# Shaping a minibinder against a DUF370 protein

A lone cysteine sits on a strand of the target, a DUF370 domain-containing protein from Kineosporia, with hydrophobic side chains and an acidic loop beside it. A 92-residue minibinder meets this surface with its second and fourth helices.

Target sequence: MKRIDVLVCDEETVLALEFVYRSEDITVWFGNRTLAVMAREAFARWSLRGGDLIIDDLVFSSRGRAAHLTIDGRHTYVLAEATLADLAHHTRTGR

Starting binder: NLNSAKSSGELAKEIRKELIKIFDEGKKTGNPVELAKGMVKVFRLTGDSPYFDAKAFVEILRTLKEEYGFPHKMELAVDLVIDIVEDFAAQQ

Structure prediction before any mutation:
């Protein structure tokens, strides 16, 4: 089990999320709230191909320069390219 | 003073002063969340100014990131704010 702290933000708000990697899935936490449970394969495909990945309370979208993360269909935050590269690496390697 | 700037050059100088304070505090605490919050605050306070120059803001952030030599998690916080400012500029 590996835990990765992920910062996302917009022009006003910084959120600290936690990506918890298990053998076949990734759980995304905000504090004590589970935002999504996603298959590692689904996240791996999205990180490679882009487009939209809609899982539970999250939408990951890859348009233009940076990826974006929408929570509860309301607020969209930037997910940095360097952070996405780290996440993609961990998703591929299982480490 | 961020509110008193009368040119893009003057605003950029004040932005650099504020970001140095934020980076100095980040160096003391090692807290990437607080570093990101500080940078976002400066961006929020200045981004609507007619004198705001997004390229200058990003260049200041890149220069300070190199000068301070932060650990990886802190560098990711700076990279995050750079991406936000660049997204903002691309939408203009």
């Amino acid at each position: 089990m590996k835990r990765i702290d992920v910062l996302v933000c917009d022009e006003e708000t910084v959120l600290a999320l936690e990506f918890v990697y298990r053998s076949e899935d990734i759980t995304v936490w905000f504090g004590n709230r589970t935002l999504a449970v996603m298959a590692r394969e689904a996240f791996a495909r999205w990180s490679l191909r882009g487009g939209d990945l809609i899982i539970d309370d999250l939408v990951f979208s890859s348009r233009g320069r940076a990826a974006h993360l929408t929570i509860d269909g309301r607020h969209t935050y930037v997910l940095a390219e360097a952070t996405l590269a780290d996440l993609a690496h961990h998703t591929r390697t299982g480490r | 003073n961020l509110n008193s700037a009368k040119s893009s050059g003057e605003l950029a100088k004040e932005i650099r002063k504020e970001l140095i304070k934020i980076f100095d505090e980040g160096k003391k605490t090692g807290n990437p969340v607080e570093l990101a919050k500080g940078m976002v605050k400066v961006f929020r306070l200045t981004g609507d100014s007619p004198y705001f120059d997004a390229k200058a803001f990003v260049e200041i952030l890149r220069t300070l990131k190199e000068e301070y030599g932060f650990p990886h998690k802190m560098e990711l916080a700076v990279d995050l704010v750079i991406d936000i400012v660049e997204d903002f500029a691309a939408q203009q």

Every structure and binding verdict here is computed, not measured. Each candidate is made from the running best, initially the starting binder, and compared with it.

## Candidate 1: D83N + D87N

On binder helix 4, D83 rests against target A80 and hydrogen-bonds to the E81 backbone, while binder D87 hydrogen-bonds to target H68. Can neutral amides replace these acids?

Prediction: Binding is predicted to be far weaker, with no reliable bound arrangement. The hydrogen bonds may need charged acceptors, though the two mutations' effects cannot be separated.

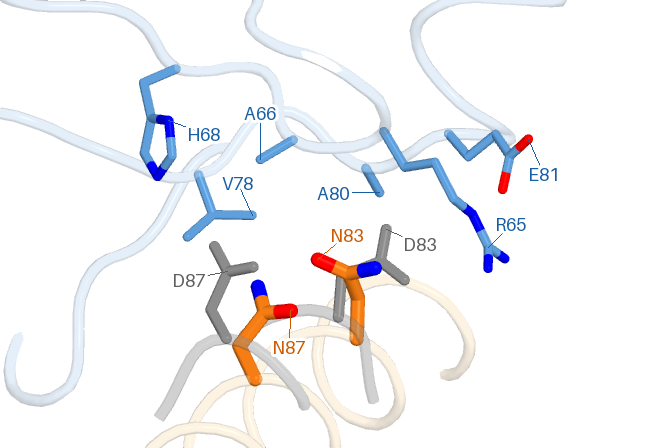
D83N + D87N near target H68, A80 and E81, with old side chains gray, new ones orange and target residues blue. These views use one predicted model apiece and draw its polar contacts as dashes; the text counts only contacts that most of the models share.

## Candidate 2: L80W + A90W

Binder L80, on helix 4, nestles among target L7, V8, C9, V78 and A80; binder A90 has no consistent partner. How do tryptophans fare at both positions?

Prediction: The pair underperforms badly in silico, and its placement is uncertain. Tryptophan may overfill the space around position 80, although A90W could also contribute.

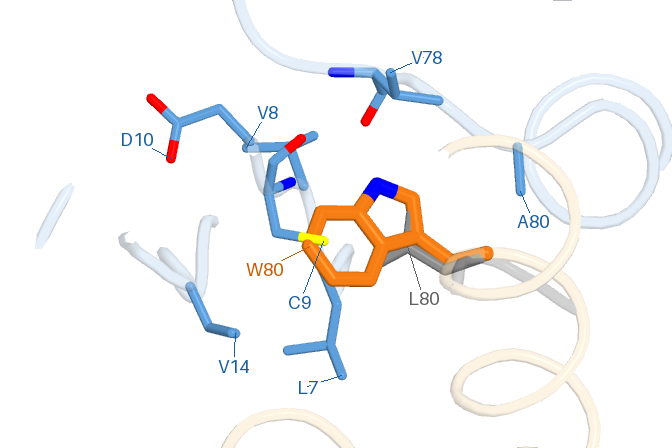
L80W overlaid on the earlier design's pose, near target L7, C9 and V78.

## Candidate 3: V40H

V40, on binder helix 2, lies against E11 and E12 of the target's acidic loop. What does histidine do here?

Prediction: Predicted binding is weaker, and no dependable complex emerges. A compact aliphatic side chain may fit against the loop more easily than a polar ring.

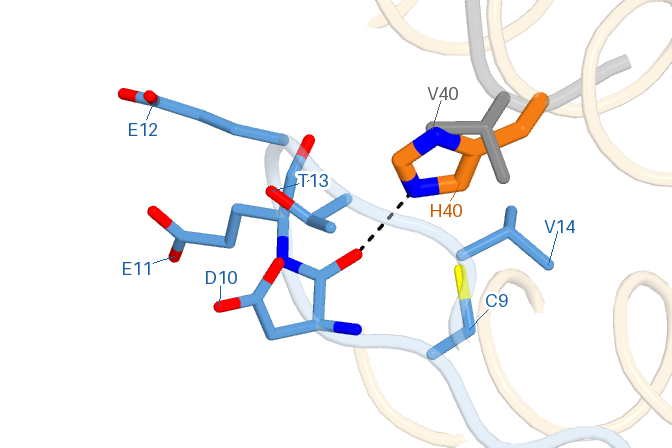
V40H beside target E11, E12 and V14.

## Candidate 4: I84W

Binder I84, on helix 4, contacts target C9, D10 and V78. How does a larger, aromatic side chain compare?

Prediction: It outperforms the start by a wide margin in silico and becomes the running best. W84 keeps those partners and adds target E11, so the gain may come from covering more of the junction between strand and loop.

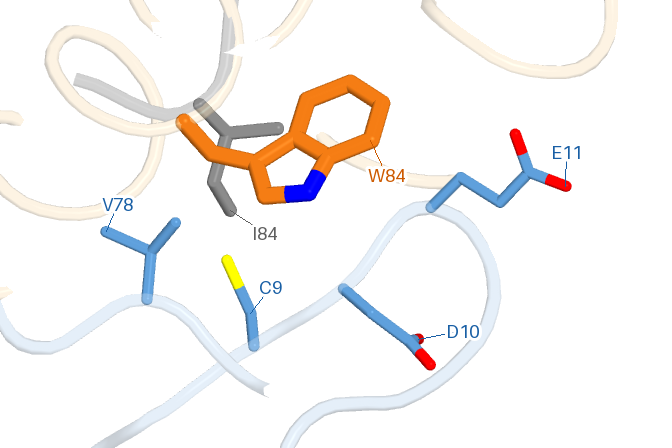
I84W with target C9, D10, E11 and V78.

## Candidate 5: V33M + L80F

On binder helix 2, V33 grazes target L7, V14 and A16, while binder L80 occupies the hydrophobic patch around target C9. What follows when both grow?

Prediction: The candidate is predicted to bind far more weakly and has no trustworthy pose. A rigid ring may fit poorly at position 80, but methionine's share is unknown.

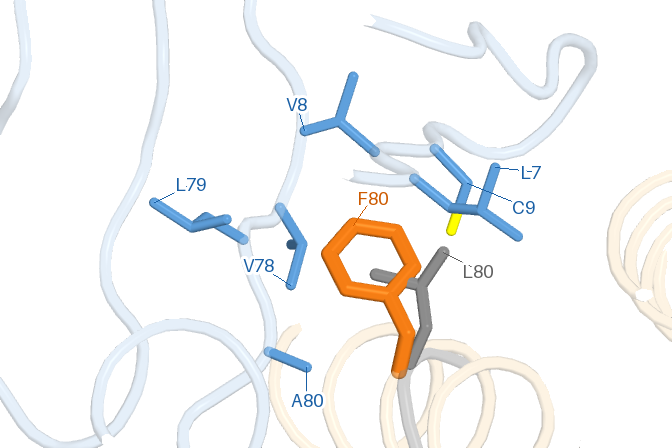
L80F superimposed on the earlier design's pose, among target L7, C9, V78 and A80.

## Candidate 6: D87E + A90Y

Binder D87 hydrogen-bonds to target H68, and in the running best A90 brushes target R65. What do a longer acid and a tyrosine bring?

Prediction: This pair underperforms in silico. E87 only skims target A66 and H68, Y90 finds no lasting partner, and binder V40 loses target E11. Glutamate's extra methylene may spoil the hydrogen-bond geometry, though neither mutation is tested alone.

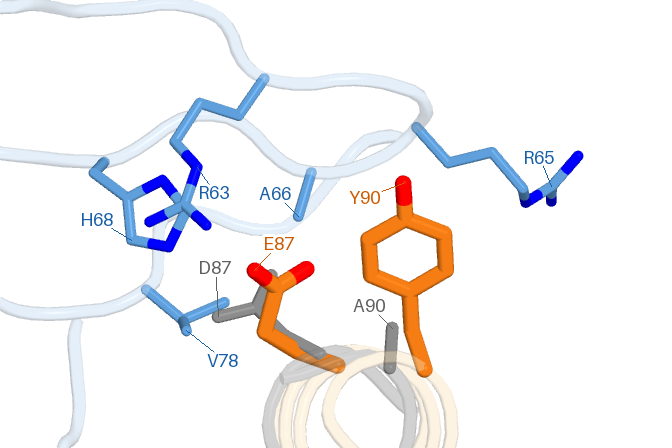
D87E + A90Y near target R65, A66 and H68.

## Candidate 7: L80W + D87S

Binder L80 sits on the hydrophobic patch, and binder D87 bonds to target H68. How does enlarging one while shrinking the other play out?

Prediction: Predicted binding is much weaker, leaving the complex poorly defined. Crowding at position 80, a lost hydrogen bond at 87, or both could be responsible.

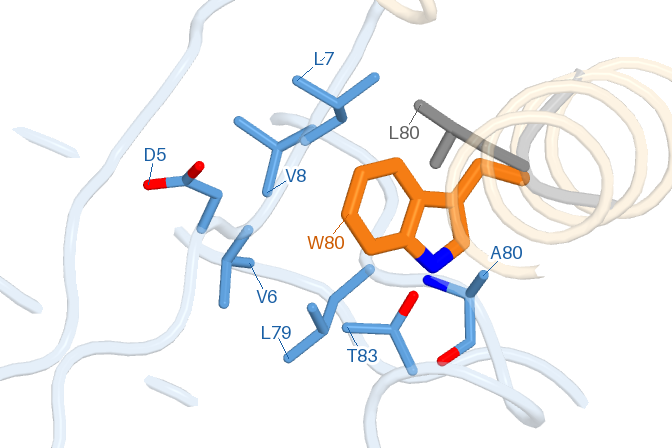
L80W placed on the earlier design's pose, beside target L7, V8, A80 and T83.

## Candidate 8: G47K

G47 lies in a binder loop, without a regular target contact. What is the effect of a positive side chain here?

Prediction: Predicted binding is about the same, so G47 stays. K47 forms a salt bridge with target E11, but the attraction may only repay the cost of shedding water and ordering a flexible side chain.

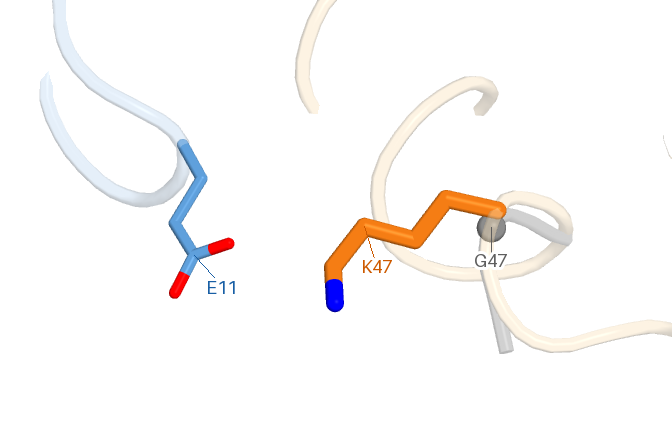
G47K and target E11.

## Candidate 9: L76T

L76, on binder helix 4, leans on A82 in a target helix. Can threonine fill this role?

Prediction: The candidate underperforms heavily in silico. T76 loses A82 and makes only glancing contact with target T83 and D86. Threonine is probably too short and polar for this packing, and it also favors helices less than leucine does.

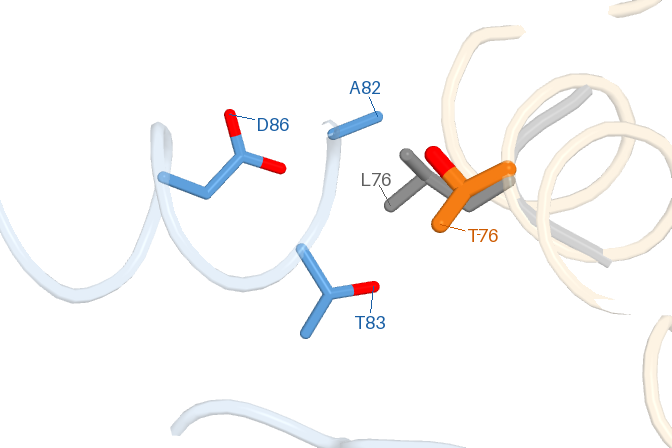
L76T facing target A82, T83 and D86.

## Candidate 10: A36I + L76K

Binder A36, on helix 2, touches target V14, and binder L76 touches target A82. What comes of adding bulk to the first and charge to the second?

Prediction: Much weaker binding is predicted, without a clear docking position. Isoleucine may crowd V14, or lysine may put charge into a nonpolar contact; the pair cannot distinguish these.

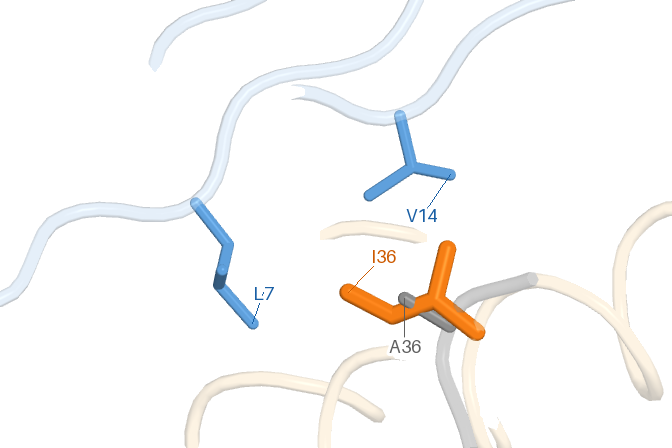
A36I next to target L7 and V14.

## Candidate 11: V40Y + L76R

Binder V40 meets target E11 and E12, while binder L76 covers target A82. How do tyrosine and arginine compare?

Prediction: They underperform by a large margin in silico, and the binder cannot be placed reliably. This agrees with the single mutations at both positions, suggesting a preference for the original aliphatic side chains.

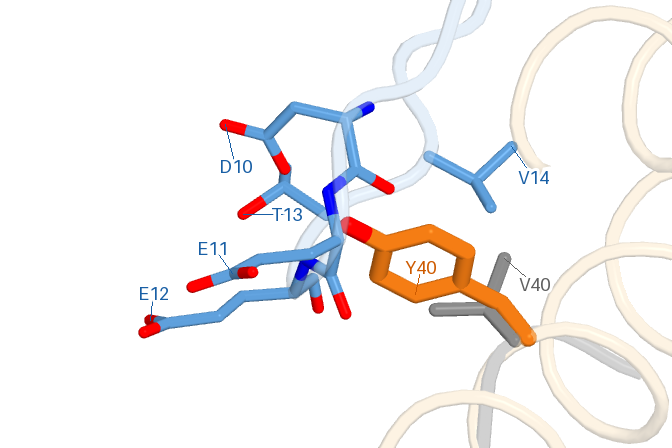
V40Y overlaid on the earlier design's pose, near target E11, E12 and V14.

## Candidate 12: K37A

K37, on binder helix 2, lies against target V14. What happens when it is trimmed to a methyl group?

Prediction: The candidate roughly matches the running best in silico and is not carried forward. A37 hardly reaches V14, which suggests that lysine's packing contributes little.

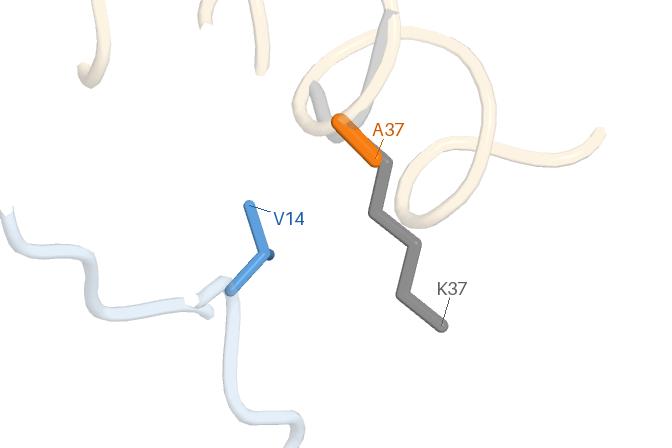
K37A opposite target V14.

## Candidate 13: K37F

Binder K37 still rests on target V14. How does an aromatic ring fare in its place?

Prediction: Predicted binding is far weaker. F37 merely brushes target E12 and V14, and binder V40 loses its packing against target E11 and E12. The ring may disturb how helix 2 sits on the loop, so even a dispensable side chain cannot be replaced freely.

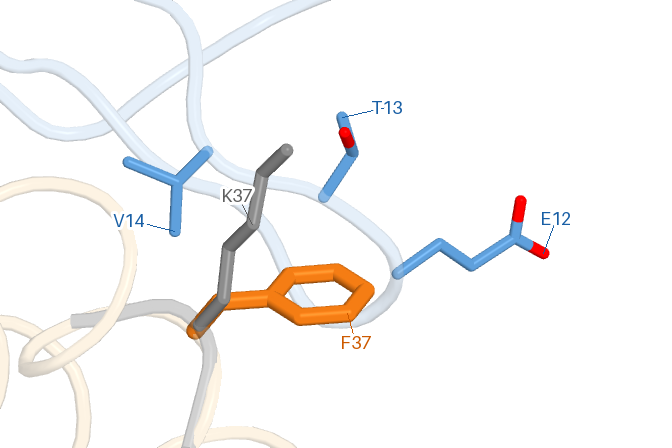
K37F with target E12, T13 and V14.

## Candidate 14: V33Y + W84L

Binder V33 lightly touches target L7, V14 and A16, while binder W84 covers target C9, D10, E11 and V78. What results from enlarging the first and reducing the second?

Prediction: The pair is predicted to bind more tightly and becomes the running best. Y33 packs against target L7 and V14, and L84 retains C9, D10 and E11 but not V78. Tyrosine plausibly fills space that valine leaves open while leucine preserves the loop contact, but neither mutation can take the credit alone.

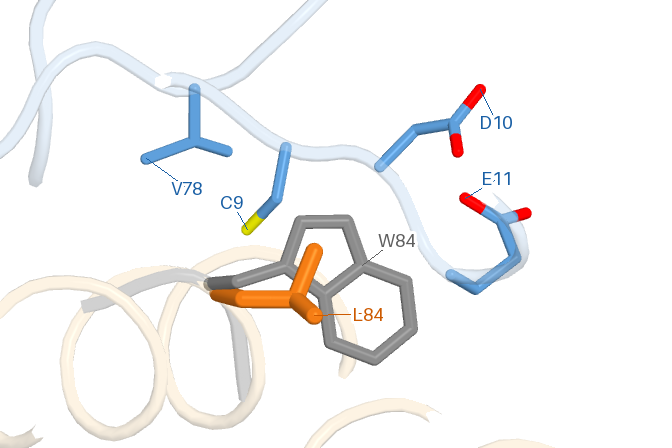
W84L beside target C9, D10, E11 and V78.

## Candidate 15: R44K

R44, on binder helix 2, lies along target E12. Does the choice of positive side chain matter?

Prediction: Predicted binding is essentially unchanged, and R44 remains. K44 keeps the packing and adds a salt bridge to E12. As with G47K, competition from water may leave the ion pair little net value.

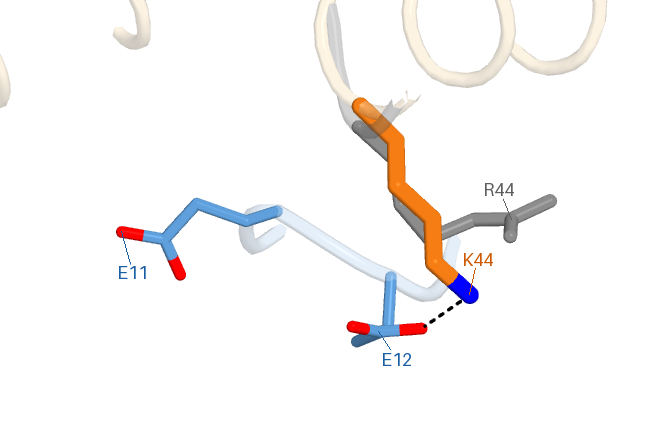
R44K near target E11 and E12.

## Candidate 16: E86K

Binder E86, on helix 4, forms a salt bridge with target R65 in the starting design but has no stable partner in the running best. What does reversing its charge do?

Prediction: The two designs perform alike in silico, so E86 is kept. K86 also lacks a persistent contact, suggesting that this position now lies outside the working interface.

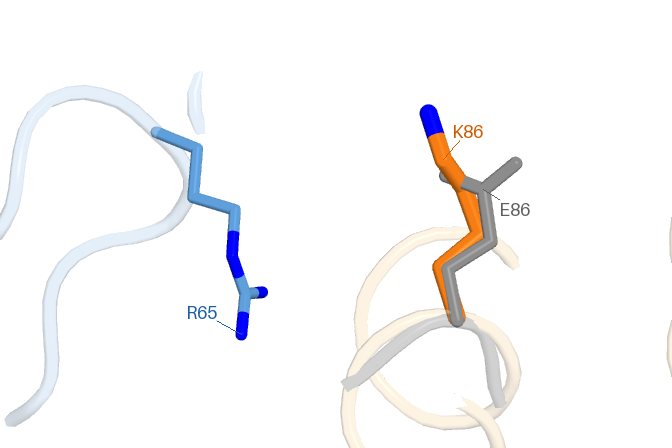
E86K and target R65.

## Candidate 17: L80S

Binder L80 contacts target L7, V8, C9, V78 and A80. How does a small polar residue behave here?

Prediction: It is predicted to bind more weakly. S80 only grazes target L7, C9, V78, A80 and T83. Binder F88 gains target E11, but binder V40 and L84 both lose it, and V40 also loses target C9. Serine probably leaves the patch underfilled, letting the surrounding contacts shift.

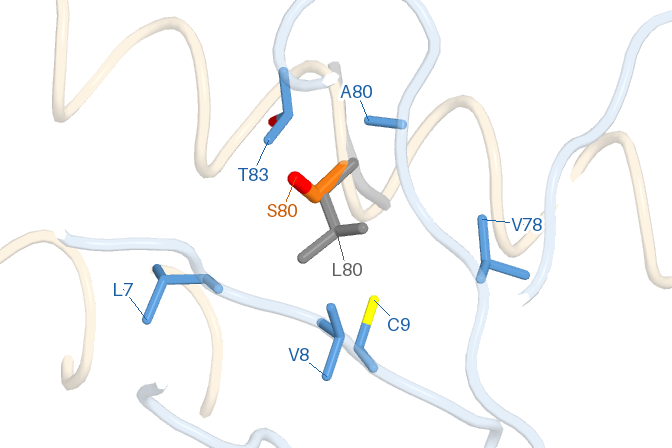
L80S among target L7, C9, V78, A80 and T83.

## Candidate 18: E86R

Binder E86 has no regular contact with the target in the running best. How does arginine compare?

Prediction: Computed binding holds about level, and the running best stands. R86 comes close to the likewise positive target R65; flexibility and screening by water may soften the repulsion.

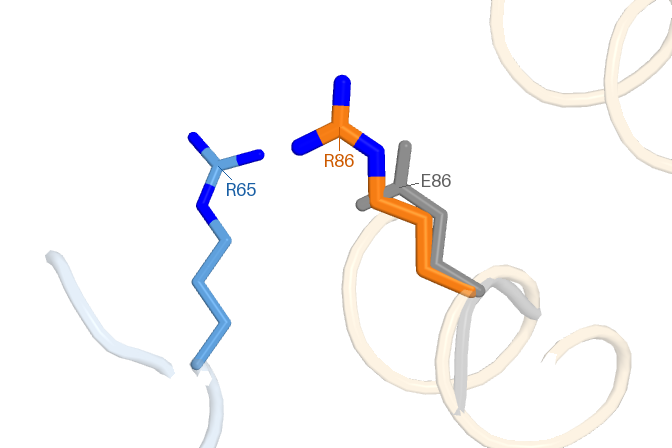
E86R beside target R65.

## Candidate 19: K37L + E86R

Binder K37 touches target V14, while binder E86 remains unpaired. What do leucine and arginine do together?

Prediction: Predicted binding is much the same, and neither mutation is adopted. L37 maintains the V14 contact, and R86 again sits near target R65. Since E86R alone is neutral, leucine appears to be tolerated at position 37.

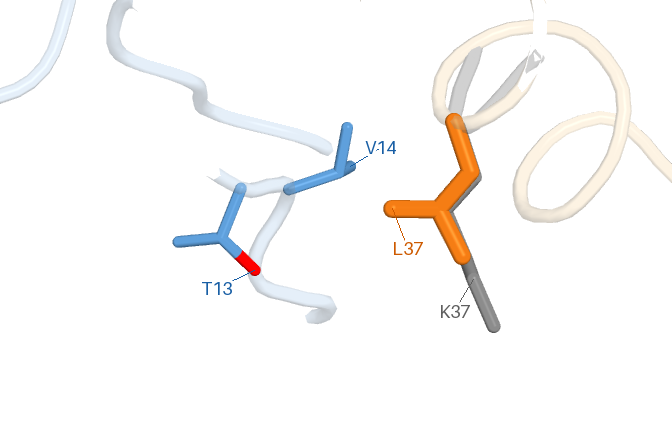
K37L next to target T13 and V14.

## The overall best design

Candidate 14 ranks highest. It differs from the start by V33Y + I84L, is predicted to bind far more tightly, and has a confidently modelled interface.

Final binder: NLNSAKSSGELAKEIRKELIKIFDEGKKTGNPYELAKGMVKVFRLTGDSPYFDAKAFVEILRTLKEEYGFPHKMELAVDLVIDLVEDFAAQQ

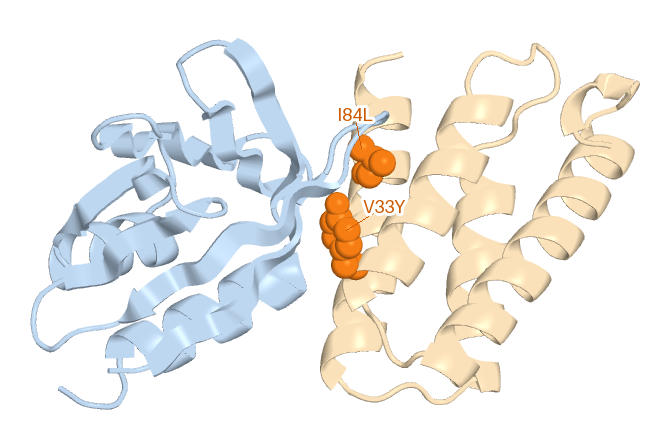
The whole final complex, with the target pale blue, the binder pale orange and side chains that differ from the start as orange spheres.

## What this target wants from a binder

The predictions favor a closely fitted hydrophobic face on binder helix 4. Leucine at 80 suits the patch around target L7, C9 and V78, and leucine at 76 suits target A82. Position 84 does best with a hydrophobic side chain that reaches from target C9 to E11: tryptophan, or leucine in the company of Y33.

On binder helix 2, the favored arrangement has Y33 over target L7 and V14, a small A36 against V14, and a compact V40 beside the acidic loop. The best model also holds hydrogen bonds from binder H72 to target D86, binder D83 to the target E81 backbone, and binder D87 to target H68. The predictions support keeping both binder aspartates, although they are changed only in paired mutations, and H72 is never varied.

They disfavor serine at binder position 80, threonine at 76, histidine at 40 and phenylalanine at 37. Every pair with an aromatic residue at 80 or a positive charge at 76 also underperforms sharply in silico. New salt bridges from 44 or 47 and charge reversal at 86 make little difference, so the predictions favor attending to side-chain fit at the center before adjusting charge at the edges.